Side-chain changes in an antibody Fv modelled against an archaeal HEPN domain-containing protein

Target, an archaeal HEPN domain-containing protein: MREEVSNWWKQALRDLESAKNALRYKDYYVSSFLSQQAVEKALKALYIEKYDELLRIHDIVFFAKKVGLPDDLIAACKRLNPVYAETRYPDASGKLPAYEYSKDDATNDLKDAEKVLTWIEKKT

Starting Fv, with each chain numbered sequentially: VH: EVQLVESGGGLVQPGGSLRLSCAASGFDLEFDAMSWVRQAPGKGLEWVANILIDGSLTYYLDSLKGRFTISRDNAKNSLYLQMNSLRAEDTAVYYCARGNVMLPDVTDPWGQGTLVTVSS VL: DIQMTQSPSSLSASVGDRVTITCRASQGNLILVAWYQQKPGKAPKLLLYATDNLQSGVPSRFSGSGSGTDFTLTISSLQPEDFATYYCQQQNLGSRTFGQGTKVEIK

Computed backbone of the complex, before any changes:
């Protein structure tokens, strides 16, 4: 295993821990953002291990399909995929991300991230 | 102050059952993965089980699968270990612990543990 | 289960010695390791996490390294308080198996 793959995996785990902390402190949109980031980085780690290439994109559904996630985890990635953009920018209606995420939204996103990361962990 | 207090240990005959409890205070265990670890007298540390934030994601030492069940009750801020078909080799002090991988720069306490003795 | 095999099972050393303990995972590519110190009658103390990260309050003479399936704990200059048993633990999200331990004794 390359040091590059290990570093991406370590950062994915650190983002997952940070998502837990954000959820604990009721910072729900941050928790969802970090849940998406944990999955993105974990999928990139697996993608680099399998294909020897780093792609600088945020489409986690693309990575999920390429590394062969089962259908239920591709669905989890589809739920997480829009979170990157949604948490960073106000939408056209003027609603702020900080007030659009509930505890349940953040908790479900974190659970989806746990499922994906544990699957990746087992594949190696 | 973060605290984990194990309870429910005791003397039980081979083939019996016991339910261990772990009460958390000073933090909400709802947001952490949690573990059970045991240590037989004079022996090394042995991981028993892990449960993630999604309570359906549970993992066990292979030799314990089917006999032990880890669970959580977030409303009571508590972790449980149901132990069935107990054997003499299950005699140990049982600890609960937070199961975080990338720990923050703080000390996570282990409790004093709860002793389970399996003997005729 | 991923088996964690420590070597040696015990060693004798003098104050000031450099001590190296190894830990090998039976399988896996994304293994991270924690290291614990345990003294008789005491709870284990975390020394290192995620292979090479020093826990707060742990002296800098302790260091960790490794990748793949091979991991090392190093004590650069053994001190009187370092005589203890040391455990590695694999730090997967799911499975968290321990090595069998290494007892470090005074020579």
């Amino acid at each position: 295993m390359r040091e590059e793959v290990s570093n991406w995996w370590k950062q994915a785990l650190r983002d997952l821990e940070s998502a837990k902390n954000a959820l604990r402190y009721k910072d729900y949109y941050v928790s969802s953002f970090l849940s998406q980031q944990a999955v993105e980085k974990a999928l990139k780690a697996l993608y680099i291990e399998k294909y020897d290439e780093l792609l600088r994109i945020h489409d986690i559904v693309f990575f999920a399909k390429k590394v062969g996630l089962p259908d239920d985890l591709i669905a989890a990635c589809k739920r997480l995929n829009p979170v990157y953009a949604e948490t960073r920018y106000p939408d056209a209606s003027g609603k702020l991300p900080a007030y659009e995420y509930s505890k349940d939204d953040a908790t479900n996103d974190l659970k989806d991230a746990e499922k994906v990361l544990t699957w990746i962990e087992k594949k190696t | 102050e973060v605290q984990l207090v194990e309870s429910g240990g005791g003397l039980v005959q081979p083939g019996g059952s016991l339910r261990l409890s772990c009460a958390a205070s000073g933090f909400d265990l709802e947001f952490d993965a949690m573990s059970w670890v045991r240590q037989a007298p004079g022996k090394g540390l042995e991981w028993v089980a892990n449960i993630l934030i999604d309570g359906s994601l549970t993992y066990y030492l292979d030799s314990l699968k089917g006999r032990f069940t880890i669970s959580r009750d977030n409303a009571k801020n508590s972790l449980y270990l149901q132990m069935n078909s107990l054997r003499a080799e299950d005699t140990a002090v049982y600890y609960c612990a937070r199961g975080n991988v990338m720990l923050p720069d703080v000390t996570d306490p282990w409790g004093q543990g709860t002793l389970v003795t399996v003997s005729s | 289960d991923i088996q964690m095999t420590q070597s040696p099972s015990s060693l004798s050393a003098s104050v000031g010695d450099r001590v190296t303990i190894t830990c090998r995972a039976s399988q896996g590519n994304l293994i991270l390791v924690a290291w614990y110190q345990q003294k008789p009658g005491k709870a284990p103390k975390l020394l290192l996490y995620a292979t090479d990260n020093l826990q707060s309050g742990v002296p800098s003479r302790f260091s960790g390294s490794g990748s793949g399936t091979d991991f090392t704990l190093t004590i650069s200059s053994l001190q009187p308080e370092d005589f203890a048993t040391y455990y590695c633990q694999q730090q997967n999200l799911g499975s968290r198996t321990f090595g069998q331990g290494t007892k470090v004794e005074i020579k």

The site was almost entirely helical. Target Trp9, Leu13, Leu16, Leu23 and Leu117 offered nonpolar surface among charged residues, including Lys10, Glu17, Lys20, Arg24, Glu114, Lys115 and Glu121. Nothing was measured experimentally, and all structures and binding effects were computational predictions. Each step was built on and compared with the incumbent, the best design so far.

Step 1 made heavy p.Leu52Val/p.Asp54Arg/p.Tyr59His in CDR-H2. Leu52 had rested on target Glu114, and Tyr59 had grazed Thr118. Asp54 had touched Lys111, formed a backbone hydrogen bond with Glu114 and paired with Lys115. Predicted affinity fell sharply, and no reliable pose emerged. Placing arginine near two lysines may have contributed.

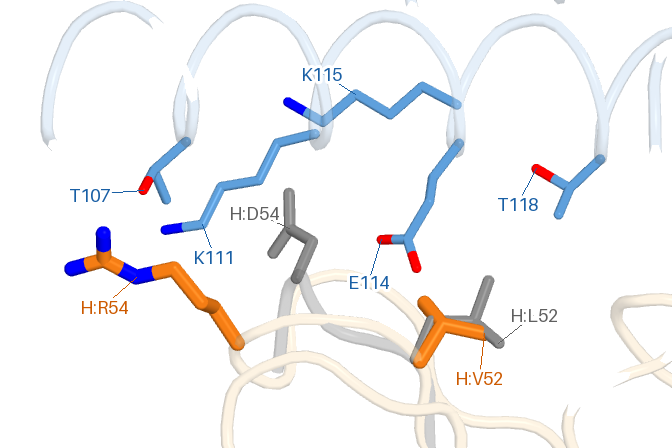
Heavy p.Asp54Arg/p.Leu52Val overlaid on the earlier pose near target Lys111, Glu114 and Lys115, with old side chains gray, new ones orange and target residues blue. Dashes in these pictures mark polar contacts in a single prediction; only those that persist from model to model count as bonds in the text.

Step 2 tested heavy p.Met102Phe in CDR-H3, where methionine lay against target Leu13 and Arg14. The change was predicted to be neutral. The ring also reached Lys10 and Glu17, but light Asn29 lost its backbone bond to Thr124 and light Leu30 left Met1, perhaps offsetting the gain.

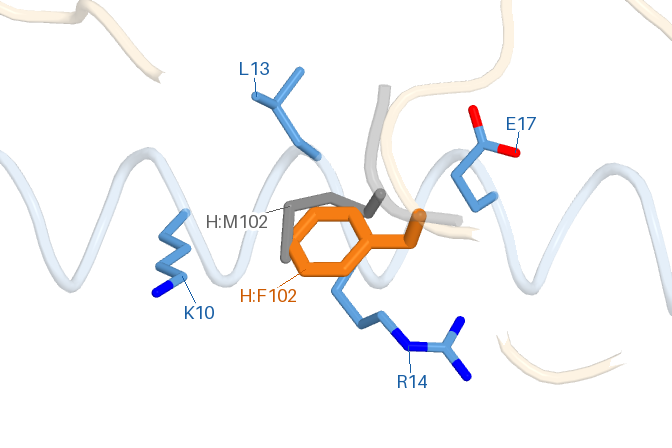
Heavy p.Met102Phe beside target Lys10, Leu13, Arg14 and Glu17.

Step 3 combined heavy p.Leu57Met with light p.Asn29Gln/p.Asn92Asp. Leu57 had covered target Glu114 and Lys115, Asn29 had hydrogen-bonded to Glu49 and Thr124, and Asn92 had lain against Glu121. The variant scored below the incumbent. Met57 lost Glu114, Gln29 lost Glu49, and Asp92 brought a negative charge close to Glu121. Any of these could have been costly.

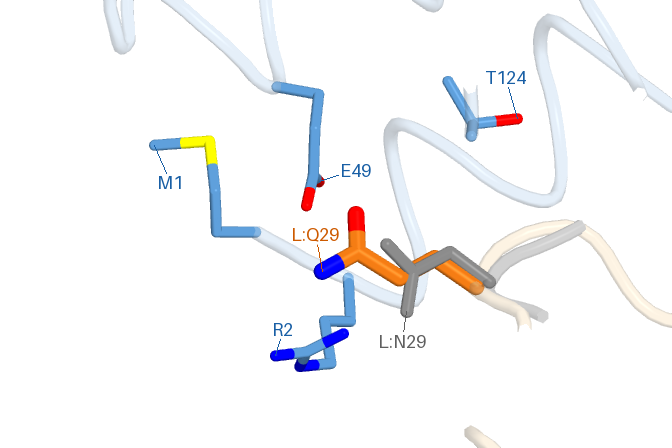
Light p.Asn29Gln near target Glu49 and Thr124.

Step 4 introduced heavy p.Asn100Tyr/p.Val106Ser and light p.Leu30Phe. Asn100 had brushed target Glu17, Val106 had no stable contact, and Leu30 in CDR-L1 had touched Met1, Trp9 and Thr124. Predicted affinity was essentially unchanged. Phe30 met Val5, Trp9, Ala45 and Ile120, while the two heavy positions gained nothing. Opposing effects could have cancelled.

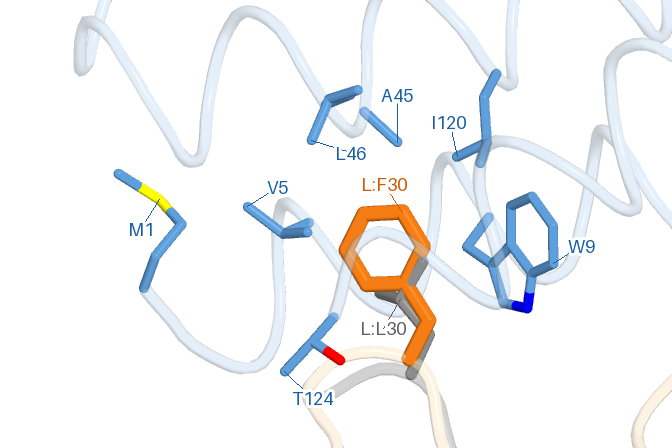
Light p.Leu30Phe among target Val5, Trp9, Ala45 and Ile120.

Step 5 made light p.Gly28Ser/p.Ala50Pro/p.Asn92Asp. Gly28 had skimmed target Thr124, the Ala50 backbone had bonded to Lys10, and Asn92 had contacted Glu121. The set was predicted to be strongly deleterious. Lys10 lost both that bond and its salt bridge to light Asp52, and heavy-chain bonds to Glu17 and Arg24 disappeared. Proline may have distorted CDR-L2, while Asp92 again faced a like charge.

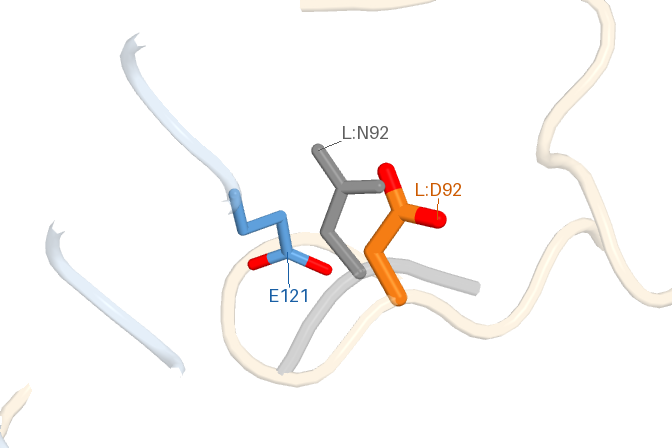
Light p.Asn92Asp beside target Glu121.

Step 6 joined heavy p.Asp32Tyr/p.Leu52Tyr to light p.Asn92Val. Asp32 had formed a salt bridge with target Arg24, while Leu52 and Asn92 had touched Glu114 and Glu121, respectively. The variant scored far below the incumbent and could not be placed with confidence. Removing the charge partner of Arg24 was one possible cause.

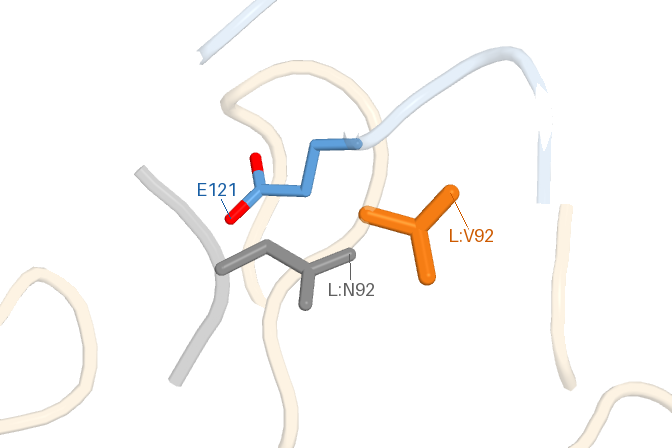
Light p.Asn92Val overlaid on the earlier pose near target Glu121.

Step 7 tested heavy p.Glu30Ser/p.Arg98Ser with light p.Leu30Tyr. Glu30 had paired with target Lys103, Arg98 had sat near the like-charged Arg24, and Leu30 had touched Met1, Trp9 and Thr124. Predicted affinity fell. Neither serine held a contact. Tyr30 bonded to Glu49 and touched Val5, Trp9 and Thr124, but not Ala45 or Ile120, and light Asn29 lost its bond to Thr124. The missing salt bridge may have outweighed any relief of repulsion.

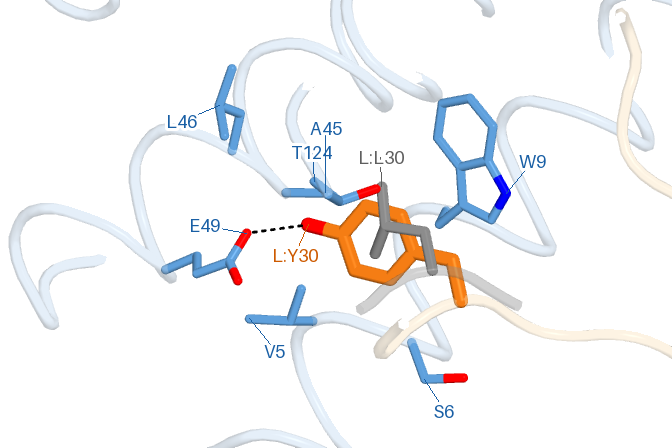
Light p.Leu30Tyr near target Val5, Trp9, Glu49 and Thr124.

Step 8 made light p.Leu30Phe alone, replacing the leucine that met target Met1, Trp9 and Thr124. It was computed to be favorable, and the variant became the incumbent. Phe30 contacted Val5, Trp9, Ala45, Ile120 and Thr124, probably filling this nonpolar patch more completely. The heavy changes in step 4 had apparently masked the benefit.

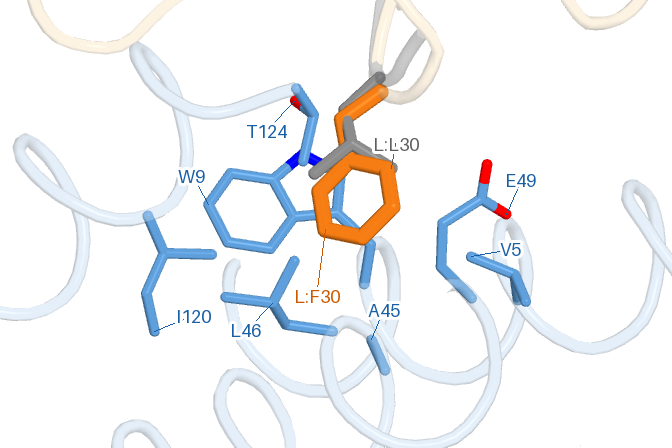
Light p.Leu30Phe against target Val5, Trp9, Ala45, Ile120 and Thr124.

Step 9 combined heavy p.Leu103Arg with light p.Asn29Lys/p.Leu93Met. In the new incumbent, Leu103 lay on target Arg14 and Glu17, and Asn29 bonded to Glu49 and Thr124. Leu93 spanned Leu13, Leu16, Leu117, Thr118 and Glu121. The set was predicted to be harmless but was not kept. Lys29 formed a salt bridge with Glu49, Arg103 lost Arg14, and Met93 covered much the same surface as leucine. Gains and losses probably balanced.

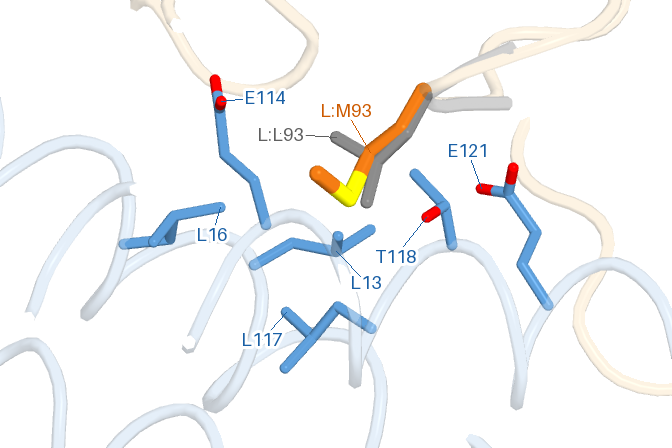
Light p.Leu93Met beside target Leu13, Leu16, Leu117 and Thr118.

Step 10 made heavy p.Leu103Ile and light p.Asn29Lys/p.Phe30Leu. Leu103 had touched target Arg14 and Glu17, Asn29 had bonded to Glu49 and Thr124, and Phe30 had occupied the Trp9 patch. The combination was computed to be unfavorable. Ile103 kept both neighbors and Lys29 paired with Glu49, but Leu30 fell short of Val5, Ala45 and Ile120, the likeliest cost.

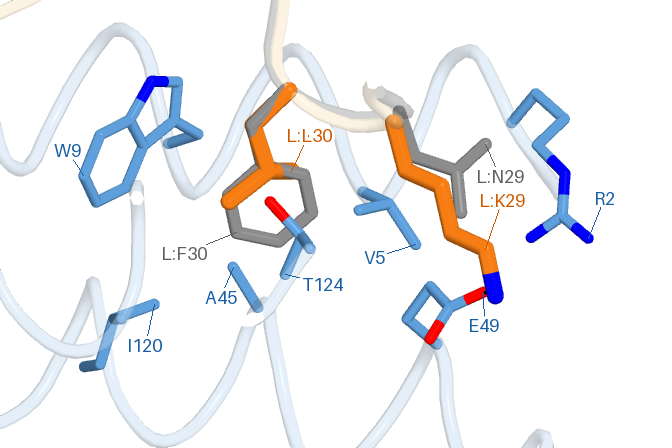
Light p.Phe30Leu/p.Asn29Lys near target Val5, Trp9, Glu49 and Ile120.

Step 11 introduced heavy p.Gly99Ala/p.Asn100Glu and light p.Gly94Ser. Gly99 had no lasting contact, Asn100 by now hydrogen-bonded to target Glu17 and Lys20, and the Gly94 backbone bonded to Glu121. Predicted affinity rose, and all three changes were carried forward. Glu100 formed a salt bridge with Lys20 despite the nearby Glu17, and Ser94 added a side-chain bond to Glu121. Ala99 made no contact but may have stiffened the loop. Their contributions were not separated.

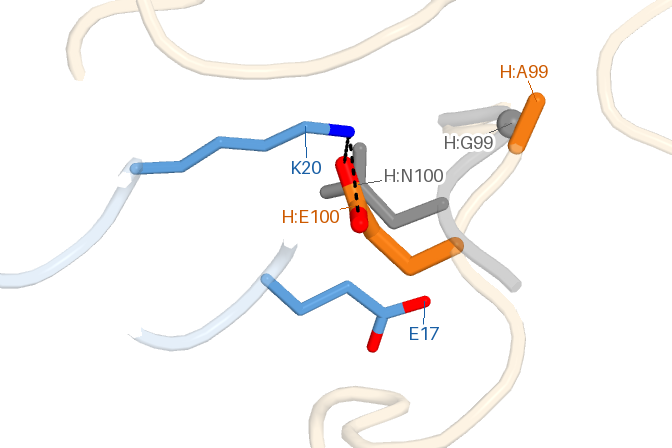
Heavy p.Asn100Glu/p.Gly99Ala near target Glu17 and Lys20.

Step 12 tested heavy p.Phe31Leu/p.Asp32Leu with light p.Asn92Asp. Phe31 had covered target Leu23 and Arg24, Asp32 had paired with Arg24, and Asn92 had touched Glu121. The set was predicted to be harmful. Leu31 kept its packing and added Lys20, but Arg24 lost its salt bridge and its bond to the heavy Asp28 backbone. Those losses, and repulsion between Asp92 and Glu121, were plausible causes.

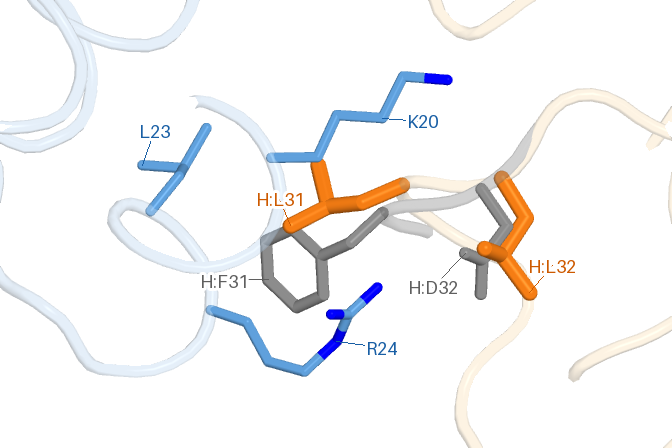
Heavy p.Phe31Leu/p.Asp32Leu beside target Lys20, Leu23 and Arg24.

Step 13 made heavy p.Asp54Trp, replacing the residue that touched target Lys111, bonded to Glu114 and paired with Lys115. The variant scored below the incumbent. Trp54 lay against both lysines and kept the backbone bond, but the salt bridge vanished and heavy Ile53 left Lys20. This positively charged spot seemed to suit a small acid better than a bulky ring.

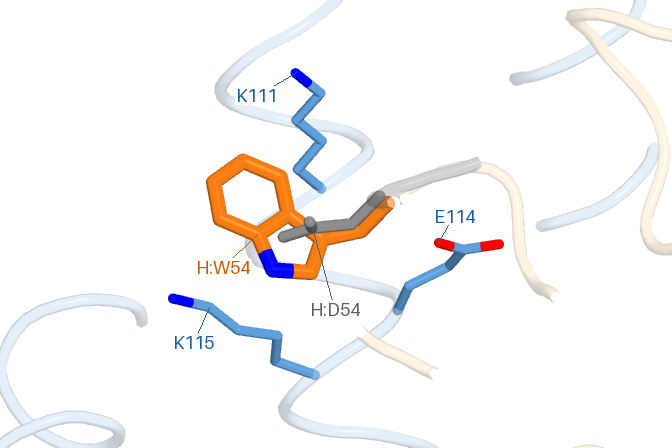
Heavy p.Asp54Trp near target Lys111, Glu114 and Lys115.

Step 14 joined heavy p.Phe31Gln to light p.Leu32His/p.Asp52Asn. Phe31 had rested on target Leu23 and Arg24, while Leu32 had packed against Lys10 and Asp52 had paired with it. Predicted affinity fell steeply. His32 still met Lys10, but Gln31 and Asn52 only grazed the target, and heavy Asp28 and Glu100 lost their bonds to Arg24 and Lys20. Removing nonpolar packing and a charge pair together probably loosened the interface.

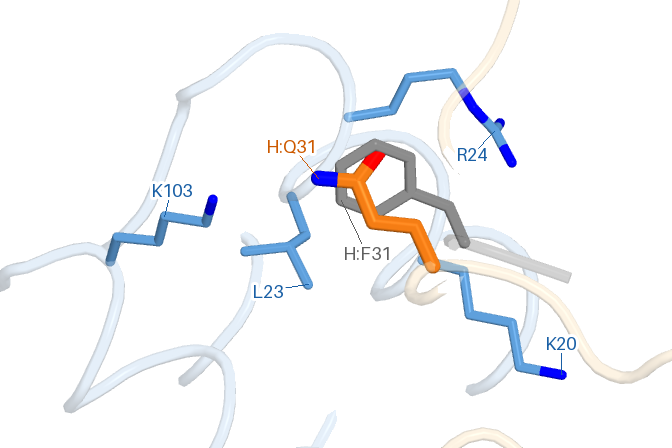
Heavy p.Phe31Gln near target Lys20, Leu23, Arg24 and Lys103.

Step 15 made heavy p.Ala33Ser/p.Val101Ile and light p.Asn92Gly. Ala33 had brushed target Lys20, Val101 had touched Leu13 and bonded through its backbone to Glu17, and Asn92 had lain against Glu121. The set was predicted to be beneficial and gave the next incumbent. Ser33 hydrogen-bonded to Lys20, Ile101 kept the contacts of valine, and Gly92 largely withdrew from Glu121. The new bond may have helped, although no change was tested alone.

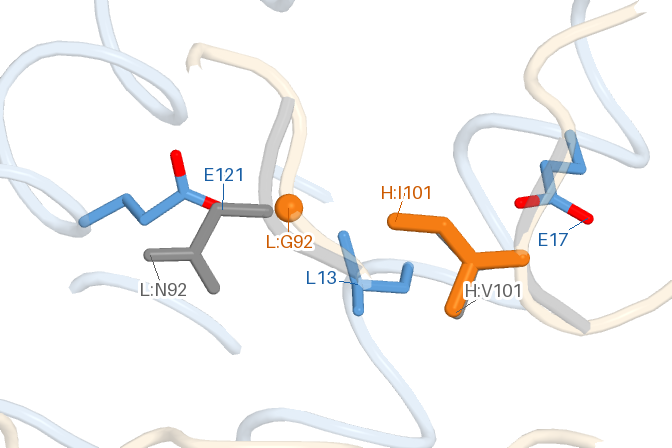
Heavy p.Val101Ile and light p.Asn92Gly with target Leu13, Glu17 and Glu121.

Step 16 combined heavy p.Asp28Asn/p.Leu52Phe with light p.Ser95Gly. The Asp28 backbone had bonded to target Arg24, Leu52 had touched Glu114, and Ser95 had skimmed Glu121. The variant scored level with the incumbent and was set aside. Phe52 extended to Leu110 and Lys111, but Asn28 lost the Arg24 bond, and heavy Ile53 and Asp54 lost theirs to Glu114. Extra packing apparently came at the expense of hydrogen bonds.

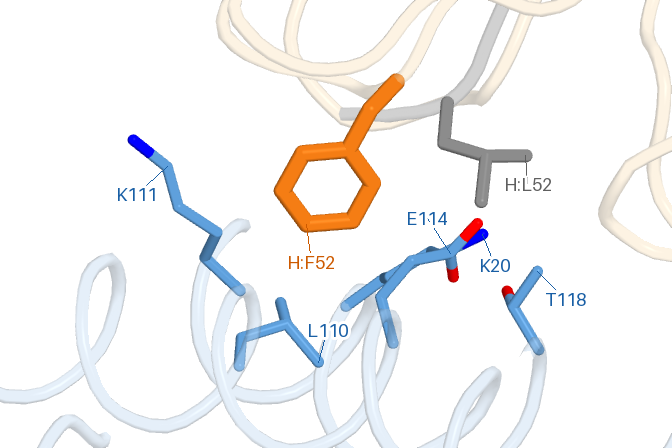
Heavy p.Leu52Phe near target Leu110, Lys111 and Glu114.

Step 17 made light p.Asn29Lys/p.Phe30Leu/p.Ser94Gly. Asn29 had bonded to target Glu49, Phe30 had occupied the Trp9 patch, and Ser94 had bonded to Glu121. The set was predicted to be neutral, and the incumbent stood. Leu30 lost Val5, Ala45 and Ile120, and Gly94 kept only the backbone bond. Lys29 may have compensated by pairing with Glu49 and bonding to Thr124, but the contacts did not explain the contrast with step 10.

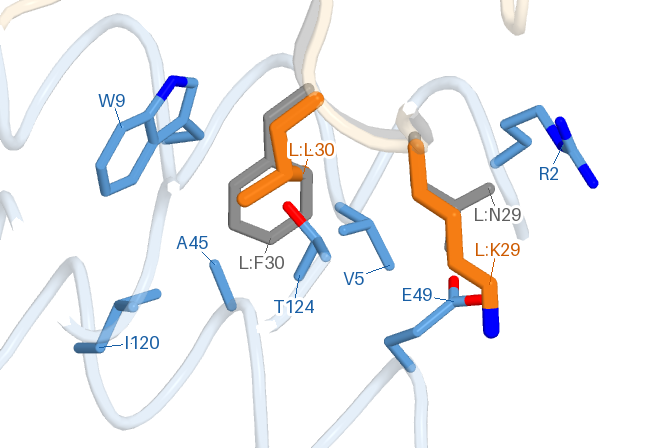
Light p.Phe30Leu/p.Asn29Lys near target Trp9, Glu49, Ile120 and Thr124.

The best design came from step 15 and carried heavy p.Ala33Ser/p.Gly99Ala/p.Asn100Glu/p.Val101Ile and light p.Leu30Phe/p.Asn92Gly/p.Gly94Ser. Its predicted affinity was far above that of the start, and its interface was modelled with confidence.

Final Fv: VH: EVQLVESGGGLVQPGGSLRLSCAASGFDLEFDSMSWVRQAPGKGLEWVANILIDGSLTYYLDSLKGRFTISRDNAKNSLYLQMNSLRAEDTAVYYCARAEIMLPDVTDPWGQGTLVTVSS VL: DIQMTQSPSSLSASVGDRVTITCRASQGNFILVAWYQQKPGKAPKLLLYATDNLQSGVPSRFSGSGSGTDFTLTISSLQPEDFATYYCQQQGLSSRTFGQGTKVEIK

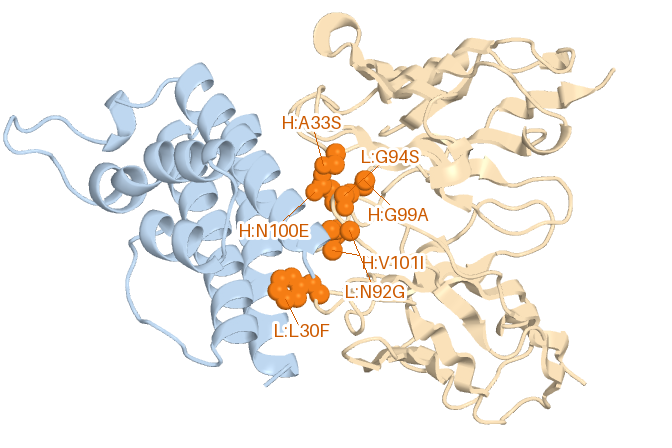
The final complex, with the target pale blue, the binder pale orange and side chains that differ from the start as orange spheres.

Overall, the predictions favored nonpolar anchors surrounded by matched polar groups. Phenylalanine at light 30, against target Trp9 and Ile120, was the only gain isolated to one change. Light 93, heavy 31 and heavy 101 to 103 supplied further hydrophobic packing around target Leu117, Leu23 and Leu13. The preferred design kept acids at heavy 30, 32 and 54, facing target Lys103, Arg24 and Lys111. It also met target Lys20 with heavy Ser33 and Glu100, and Glu121 with light Ser94, although these arrived in groups.

The predictions argued against tryptophan at heavy 54. With less certainty, because the changes were combined, they also disfavored arginine there, aspartate at light 92, proline at light 50, glutamine at heavy 31, and removal of the acids at heavy 30, heavy 32 or light 52. Larger rings at heavy 52 and 102 touched more of the target without predicted benefit, so added bulk looked most useful where it reached nonpolar surface and preserved neighboring bonds.